# Designing a minibinder against acylphosphatase

The target is acylphosphatase from Fervidobacterium nodosum.

Target sequence: MLEVWKKWNVRGVVQGVGFRHFVKNVARAIGVRGYVKNEDDGSVTIVAGGNDEQIKELFRRIMEGNGWSYISDYDEIDLPKQEYKDFHVEF

Starting binder sequence: DARRKKRELLDLVAAEPPEMGSPEAERFRARFARLFGADVDDAELERLIRIFRRQLKYGAPPD

The predicted pose of the binder on its target:
Amino acid sequence: MLEVWKKWNVRGVVQGVGFRHFVKNVARAIGVRGYVKNEDDGSVTIVAGGNDEQIKELFRRIMEGNGWSYISDYDEIDLPKQEYKDFHVEF
Amino acid sequence: DARRKKRELLDLVAAEPPEMGSPEAERFRARFARLFGADVDDAELERLIRIFRRQLKYGAPPD
Repeated sequence: MLEVWKKWNVRGVVQGVGFRHFVKNVARAIGVRGYVKNEDDGSVTIVAGGNDEQIKELFRRIMEGNGWSYISDYDEIDLPKQEYKDFHVEF
Repeated sequence: DARRKKRELLDLVAAEPPEMGSPEAERFRARFARLFGADVDDAELERLIRIFRRQLKYGAPPD
């Protein structure tokens, strides 16, 4: 079946609030592969791969946040298939 | 950077705790817009106030 790969860049109150750990835990629980990374400009990049339902669920949870994060804006692009086998925090 | 911007808002909330409908909340809204480049409506403002008050009371999880 067809996998969906997305890259999001999210902005707002997203660094220093446990957001990367939150995204990793949700992604692993759903079965989404990829990574999350803090960027030097204060944004967070999320690369995510899975079926359409998994990707939609991850995005919904990311936008809900963890009670400390707030997303003021984001970008989304489609990616070609990636080679990630798990979900991890990248530096 | 974003960590400095977050600290500035935390310091503001600690010094003048905002409540919806108060002048303090409007000063918080204006500061957030200046720092993060985003105008927020009342629903978003209420959520942001809740988030920052929670961080002052309990701290945030480590990144």

All structures here are computed, and every outcome is a prediction drawn from the modelled interface rather than a measurement.

## The binder's helices and loops

How should the p.Phe36His + p.Glu44Phe + p.Arg54Trp + p.Ala60Phe variant rank against the starting binder?

Prediction: Below it. The changes put histidine in binder helix 2, replace two charged residues of helix 3 with aromatic ones, and add a ring to the C-terminal loop. Neither binder can be placed reliably on the target, so contacts cannot explain the result. The starting sequence remains the working design, on which the next variant is built.

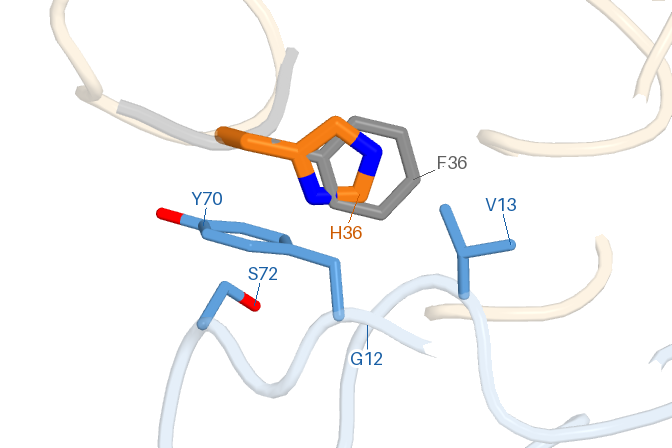
The p.Phe36His change near target Gly12, Val13, Tyr70 and Ser72 (blue), with the old binder laid onto the new pose, the old side chain gray and the new one orange. Here and below, any dashes link polar atoms that lie close in one sampled model; some don't hold up in repeat predictions, and the text doesn't count them.

Is p.Ala38Val + p.Arg47Trp + p.Ile51Gln + p.Asp63Ala likely to harm binding?

Prediction: Yes, it is likely harmful. Binder helix 3 trades a charge for an aromatic ring and a hydrophobic side chain for an amide. One loop position grows bulkier, and the last residue loses its acidic side chain. The binding position is still uncertain, no single change can be blamed, and all four are dropped.

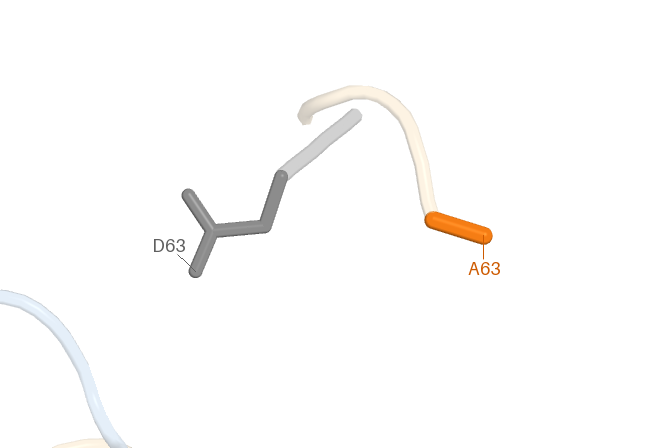
The p.Asp63Ala change, with the old binder laid onto the new pose and no target residue close enough to draw.

Does binding rise after p.Arg27Ala?

Prediction: No, it stays about flat. Removing this long, positive side chain from binder helix 2 makes little difference, and the binder still has no dependable placement. The working design keeps Arg27.

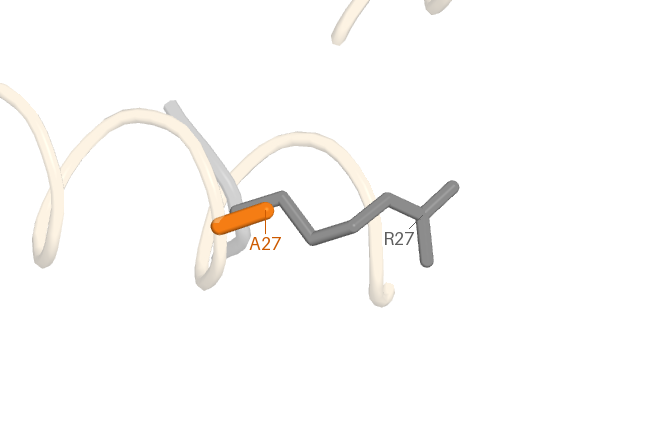
The p.Arg27Ala change, with no target residue near enough to be shown.

Where does p.Lys6Leu + p.Gln55Glu stand against the working design?

Prediction: Below it. Binder helix 1 loses a positive charge and helix 3 gains a negative one. With no trustworthy complex before or after, the cause remains open, and neither change is kept.

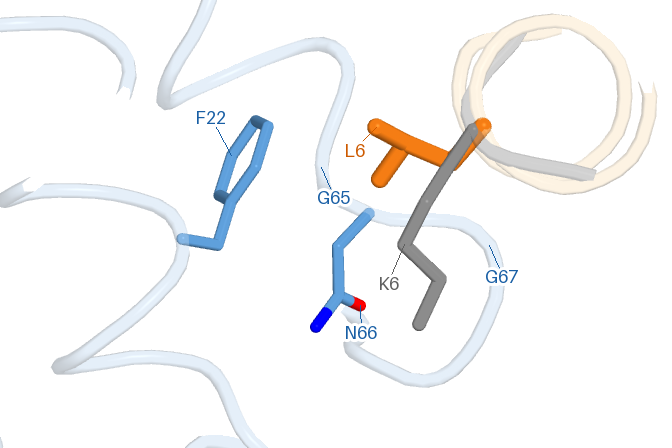
The p.Lys6Leu change near target Phe22, Gly65, Asn66 and Gly67, with the old binder superimposed on the new pose.

Is p.Phe52Tyr likely to hurt binding?

Prediction: Yes, it probably does. The change adds only a hydroxyl to a ring in binder helix 3. Burying a hydroxyl without a partner can be costly, but the placement is too uncertain to show whether that happens here. Binder Phe52 stays.

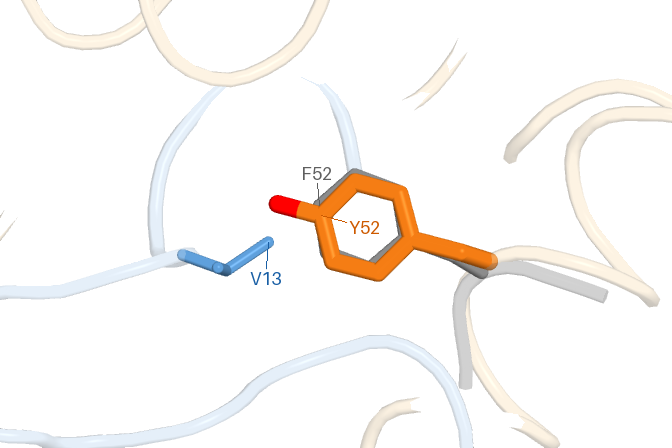
The p.Phe52Tyr change beside target Val13.

Does p.Phe36Tyr + p.Glu44Gln strengthen binding?

Prediction: Yes, binding rises. The binder, until now without a settled position, takes up a defined one. Its Tyr36, in helix 2, rests against target Gly12 and Val13, while its Gln44, in helix 3, lies against target Tyr70 and hydrogen-bonds to it.

These target residues belong to strands. Glycine leaves room for a flat ring to approach the backbone, and a neutral amide may sit more comfortably than a carboxylate against tyrosine. Either change could be responsible, and both enter the working design.

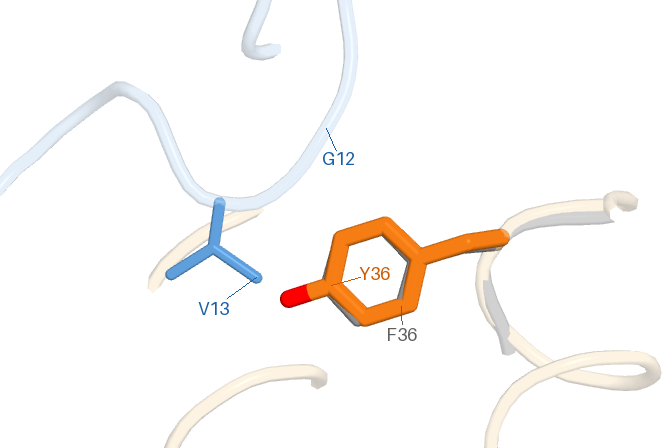
The p.Phe36Tyr change beside target Gly12 and Val13.

## The target loops around Gly16 and Trp68

How should p.Lys6Ile rank against the working design?

Prediction: Far above it. In binder helix 1, Lys6 hydrogen-bonds to the backbone of target Gly16, whereas Ile6 nestles against target Val13 and Gly16. Elsewhere, binder Ala2 now meets target Gln15, and binder Phe32 meets target Val13. Binder Arg54 loses its hydrogen bond to the target Gly67 backbone, and binder Ala60 leaves target Val17.

A compact hydrophobic side chain seems to suit this patch better than a flexible, charged one, even at the cost of hydrogen bonds. The earlier leucine at this position is no direct test of that idea, since it comes with a second change in a binder lacking a defined placement. Ile6 is carried forward.

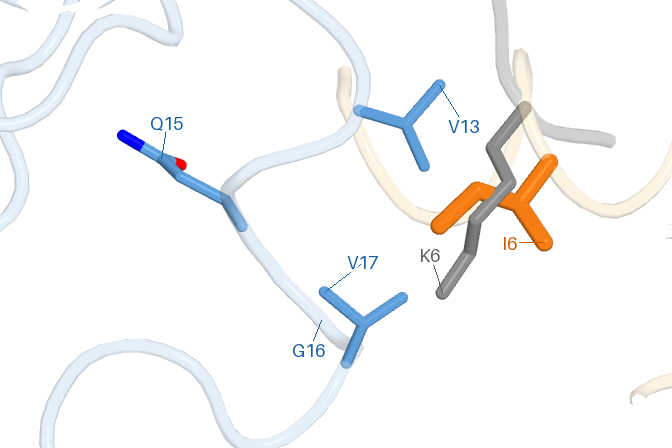
The p.Lys6Ile change among target Val13, Gln15, Gly16 and Val17.

Is p.Gln55Ile likely to be harmful to binding?

Prediction: No, it is likely beneficial. Both side chains reach from binder helix 3 to target Trp68, but isoleucine plausibly offers the indole ring a better nonpolar surface. Binder Ala60 also regains contact with target Val17, and binder Pro61 joins it there. The working design takes Ile55.

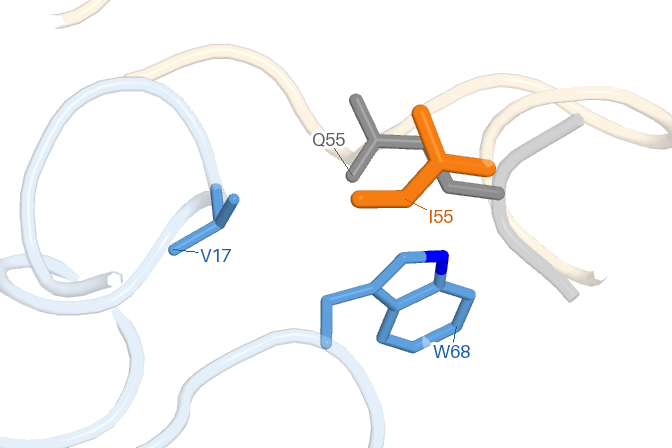
The p.Gln55Ile change with target Val17 and Trp68.

Does binding rise after p.Ala38Gly + p.Arg54Pro?

Prediction: No, it falls sharply. In the working design, binder Arg54 lies against target Trp68 and once again hydrogen-bonds to the target Gly67 backbone, while binder Ala38 grazes target Ser72. Neither replacement keeps a lasting contact. Proline may also distort helix 3, though the pairing prevents assigning the loss to one change. Both are rejected.

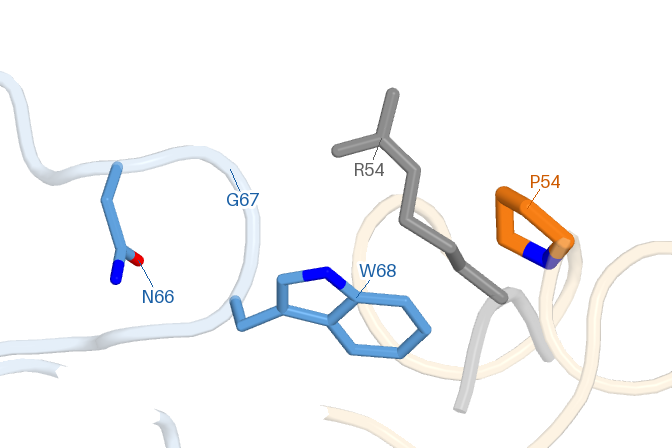
The p.Arg54Pro change near target Asn66, Gly67 and Trp68.

How does p.Ala60Pro compare with the working design?

Prediction: About level with it. Binder Ala60 sits against target Val17, whereas proline in this loop only brushes target Gly16, Val17 and Trp68. Binder Asp63 also loses a hydrogen bond to target Asn38. The tail appears to tolerate this rearrangement without profiting from it, and the working design is unchanged.

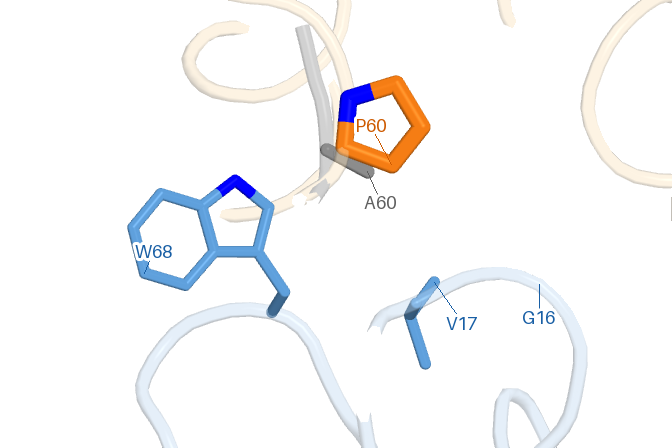
The p.Ala60Pro change near target Gly16, Val17 and Trp68.

Is p.Ile51Asn likely to harm binding?

Prediction: Yes, and severely. Like isoleucine, asparagine at binder position 51 contacts target Trp68, and it adds a hydrogen bond to the target Ser69 backbone. Meanwhile, binder Pro61 loses contact with target Val17. The new bond probably cannot repay the loss of hydrophobic surface and the cost of taking an amide out of water. Ile51 stays.

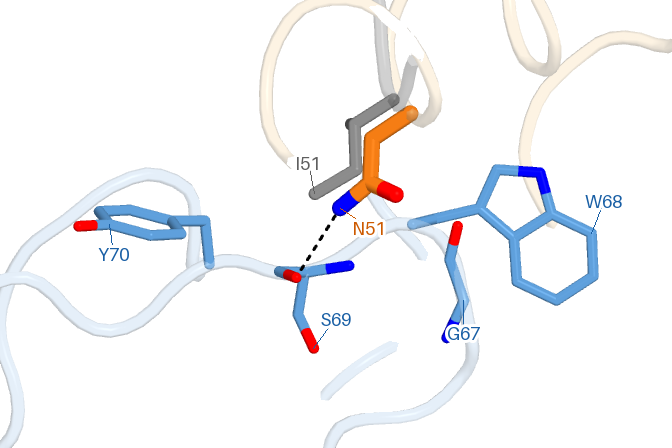
The p.Ile51Asn change beside target Gly67, Trp68, Ser69 and Tyr70.

Does binding improve with p.Arg54Trp?

Prediction: No, it drops steeply. The binder's new tryptophan still leans on target Trp68, but the hydrogen bond to the target Gly67 backbone is gone. Arginine can lie along a ring while donating a bond from its tip, and that double role seems to matter: the proline variant loses the same bond. Arg54 is retained.

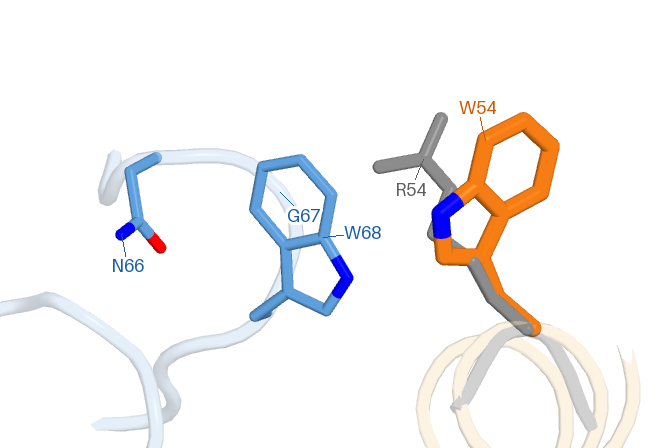
The p.Arg54Trp change near target Asn66, Gly67 and Trp68.

## Target Tyr70 and the binder's tail

Where should p.Pro18Val + p.Asp39Glu + p.Arg47Leu + p.Ala60Pro rank against the working design?

Prediction: Above it. Binder loop positions 18 and 39 make no persistent contact with the target before or after. In helix 3, binder Leu47 gives up arginine's hydrogen bond to the target Glu64 backbone but stays against target Tyr70. Binder Pro60 again skims target Gly16, Val17 and Trp68, and the bond from binder Asp63 to target Asn38 again disappears.

Since p.Ala60Pro alone is about neutral, a better hydrophobic match between leucine and target Tyr70 is a reasonable guess. No variant isolates it, however, and the other loop changes could act indirectly. All four are carried forward.

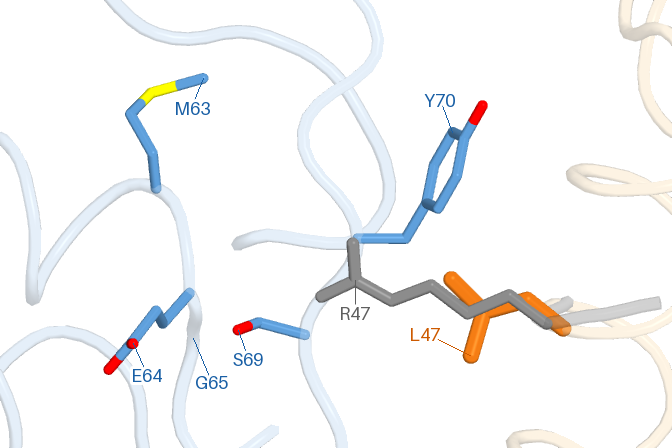
The p.Arg47Leu change with target Met63, Glu64, Gly65, Ser69 and Tyr70.

Is p.Pro61Phe likely to be detrimental to binding?

Prediction: Yes, it is likely harmful. Both residues at binder position 61 touch target Val17 and Trp68, so the contacts alone do not explain the decline. Proline's small, rigid ring may hold the tail in a shape that phenylalanine cannot. The change is discarded.

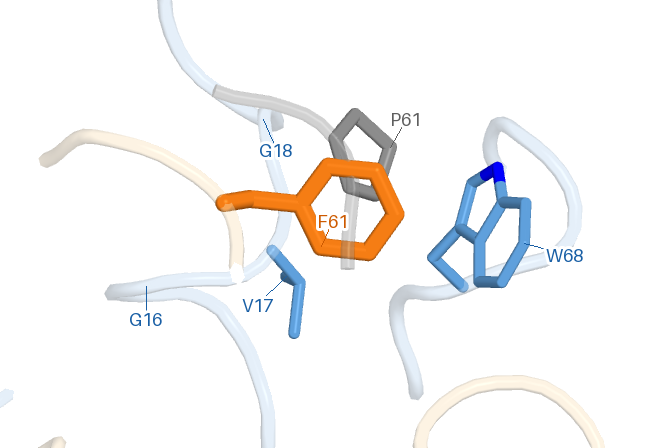
The p.Pro61Phe change among target Gly16, Val17, Gly18 and Trp68.

Does binding rise after p.Pro61Ser?

Prediction: No, it falls. Binder Ser61 makes a backbone-to-backbone hydrogen bond with target Gly18 in place of proline's contacts with target Val17 and Trp68. Binder Ile51 gains contact with target Tyr70, but binder Asp63 loses its bond to the target Gly16 backbone. With both a large nonpolar and a small polar replacement faring worse, proline's shape and stiffness appear to be what count. Pro61 stays.

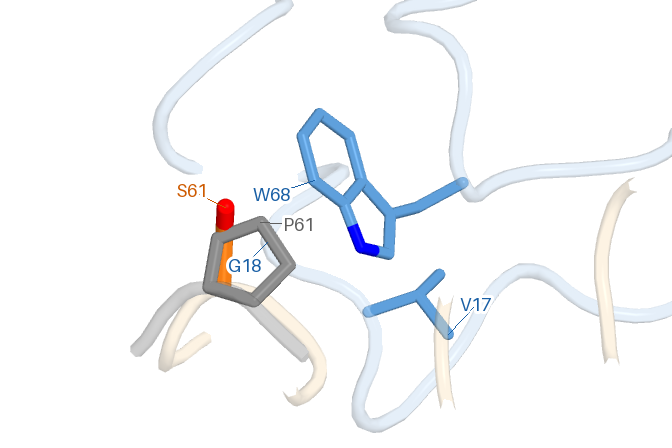
The p.Pro61Ser change near target Val17, Gly18 and Trp68.

## The helical face over target Val13, Trp68 and Tyr70

How should p.Leu12Glu + p.Tyr36Phe + p.Leu47Ala + p.Ile55Arg rank against the working design?

Prediction: Far below it. In the working design, binder Tyr36 covers target Gly12 and Val13, binder Leu47 meets target Tyr70, and binder Ile55 meets target Trp68. The variant removes a hydroxyl from the first, shortens the second and puts a charge on the third, and it can no longer be placed with confidence.

Binder Leu12 has no regular target contact, though glutamate there might disturb the binder's own fold. The four effects cannot be separated, and none of the changes is kept.

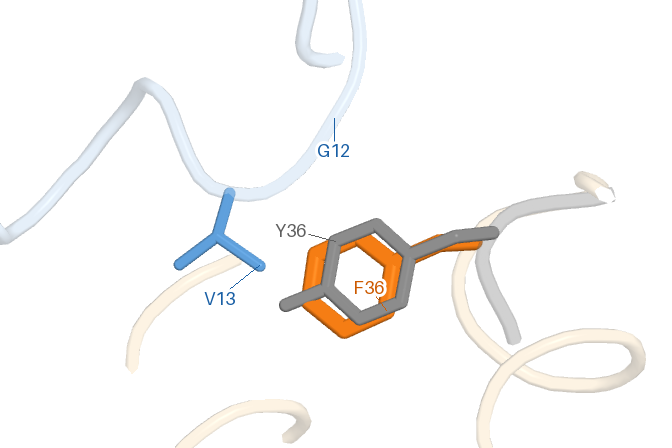
The p.Tyr36Phe change beside target Gly12 and Val13.

Is p.Leu48Phe likely to hurt binding?

Prediction: Yes, by a large margin. Binder Leu48 sits against target Tyr70, and with phenylalanine in its place the whole binding arrangement becomes uncertain. Both side chains are hydrophobic, which suggests a problem of size or shape: the ring may crowd the interface or the binder's core. Leu48 remains.

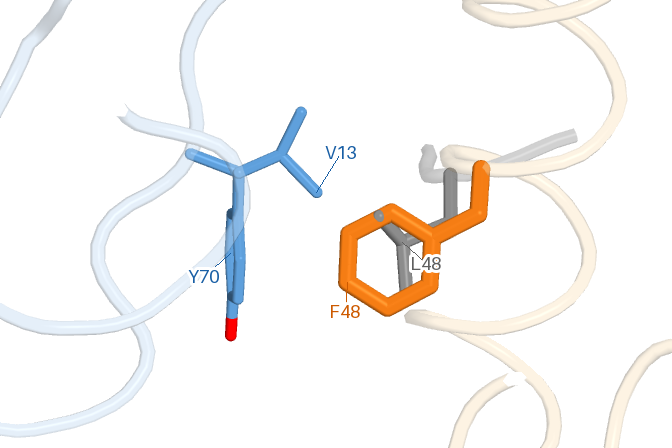
The p.Leu48Phe change with target Val13 and Tyr70.

Does binding increase with p.Gln44Ala + p.Leu48Pro + p.Phe52Met + p.Pro62Ile?

Prediction: No, it falls a long way. Binder Ala44 lacks glutamine's hydrogen bond to target Tyr70 and scarcely reaches that residue. Binder Pro48 and Met52 keep their predecessors' partners, target Tyr70 and Val13 respectively. Binder Pro62 lightly touches target Gly18 and His21, whereas isoleucine brushes only Gly18.

Contacts gained between binder Ile6 and target Val13, and between binder Ile51 and target Tyr70, do not compensate. The lost hydrogen bond and a proline within helix 3 are plausible causes, but neither is tested alone. The variant is set aside.

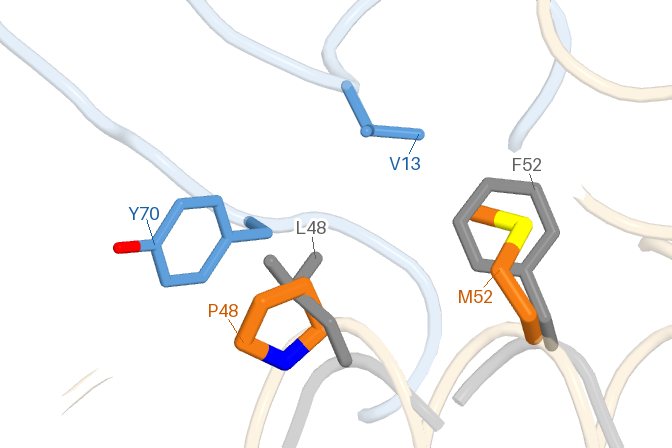
The p.Leu48Pro + p.Phe52Met changes with target Val13 and Tyr70.

Where does p.Ile51Thr stand against the working design?

Prediction: Far below it. Binder Thr51 still contacts target Trp68 and branches like isoleucine, but it is smaller and carries a hydroxyl. Together with the asparagine result, this suggests that the position needs a substantial nonpolar surface against the indole. The working design keeps Ile51.

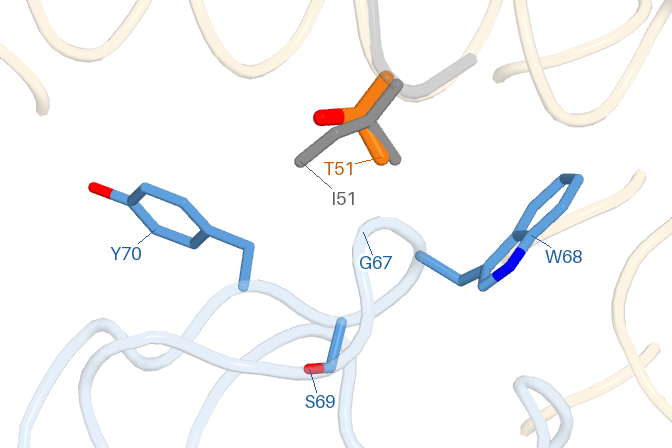
The p.Ile51Thr change beside target Gly67, Trp68, Ser69 and Tyr70.

## The whole interface

The best design overall is p.Lys6Ile + p.Pro18Val + p.Phe36Tyr + p.Asp39Glu + p.Glu44Gln + p.Arg47Leu + p.Gln55Ile + p.Ala60Pro. It is predicted to bind far better than the starting sequence, and its interface is modelled with confidence.

Final binder sequence: DARRKIRELLDLVAAEPVEMGSPEAERFRARFARLYGAEVDDAQLELLIRIFRRILKYGPPPD

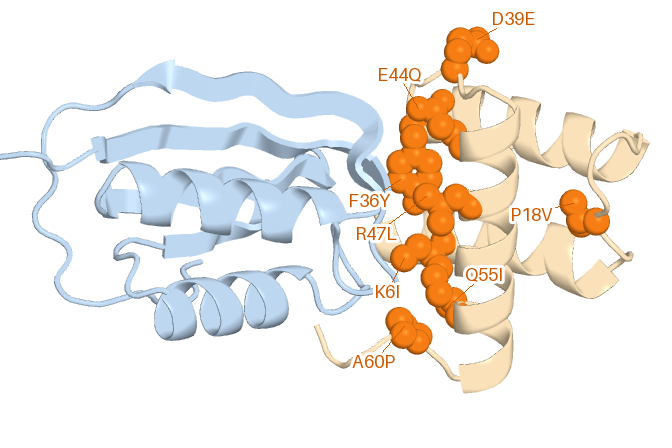
The final complex, with the target pale blue, the binder pale orange and the side chains that differ from the start as orange spheres.

The predictions favor a largely hydrophobic binder face that covers target Val13, Trp68 and Tyr70. Around target Gly12 to Gly16, they favor isoleucine at binder position 6, which ends up against Gly16, with binder Ala2 against target Gln15. The binder's aromatic Phe32, Tyr36 and Phe52 gather around target Val13. Target Tyr70 is met by binder Phe32, Leu47 and Leu48, along with a neutral hydrogen-bonding amide at Gln44, although the gains involving positions 36, 44 and 47 come only from combined changes.

At target Trp68, the favored binder residues are isoleucines at 51 and 55 and an arginine at 54 that also bonds to the target Gly67 backbone. In the tail, binder Pro61 spans target Val17 and Trp68. Binder Asp63, never changed alone, bonds to the target Gly16 backbone and forms a salt bridge with target Arg20.

The predictions argue against small polar side chains at binder position 51, a bulky ring at 48, and replacing Arg54 or Pro61. Prolines within helix 3 also look risky, though they appear only alongside other changes. A new hydrogen bond is a poor trade in these models when it costs a well-fitted nonpolar contact.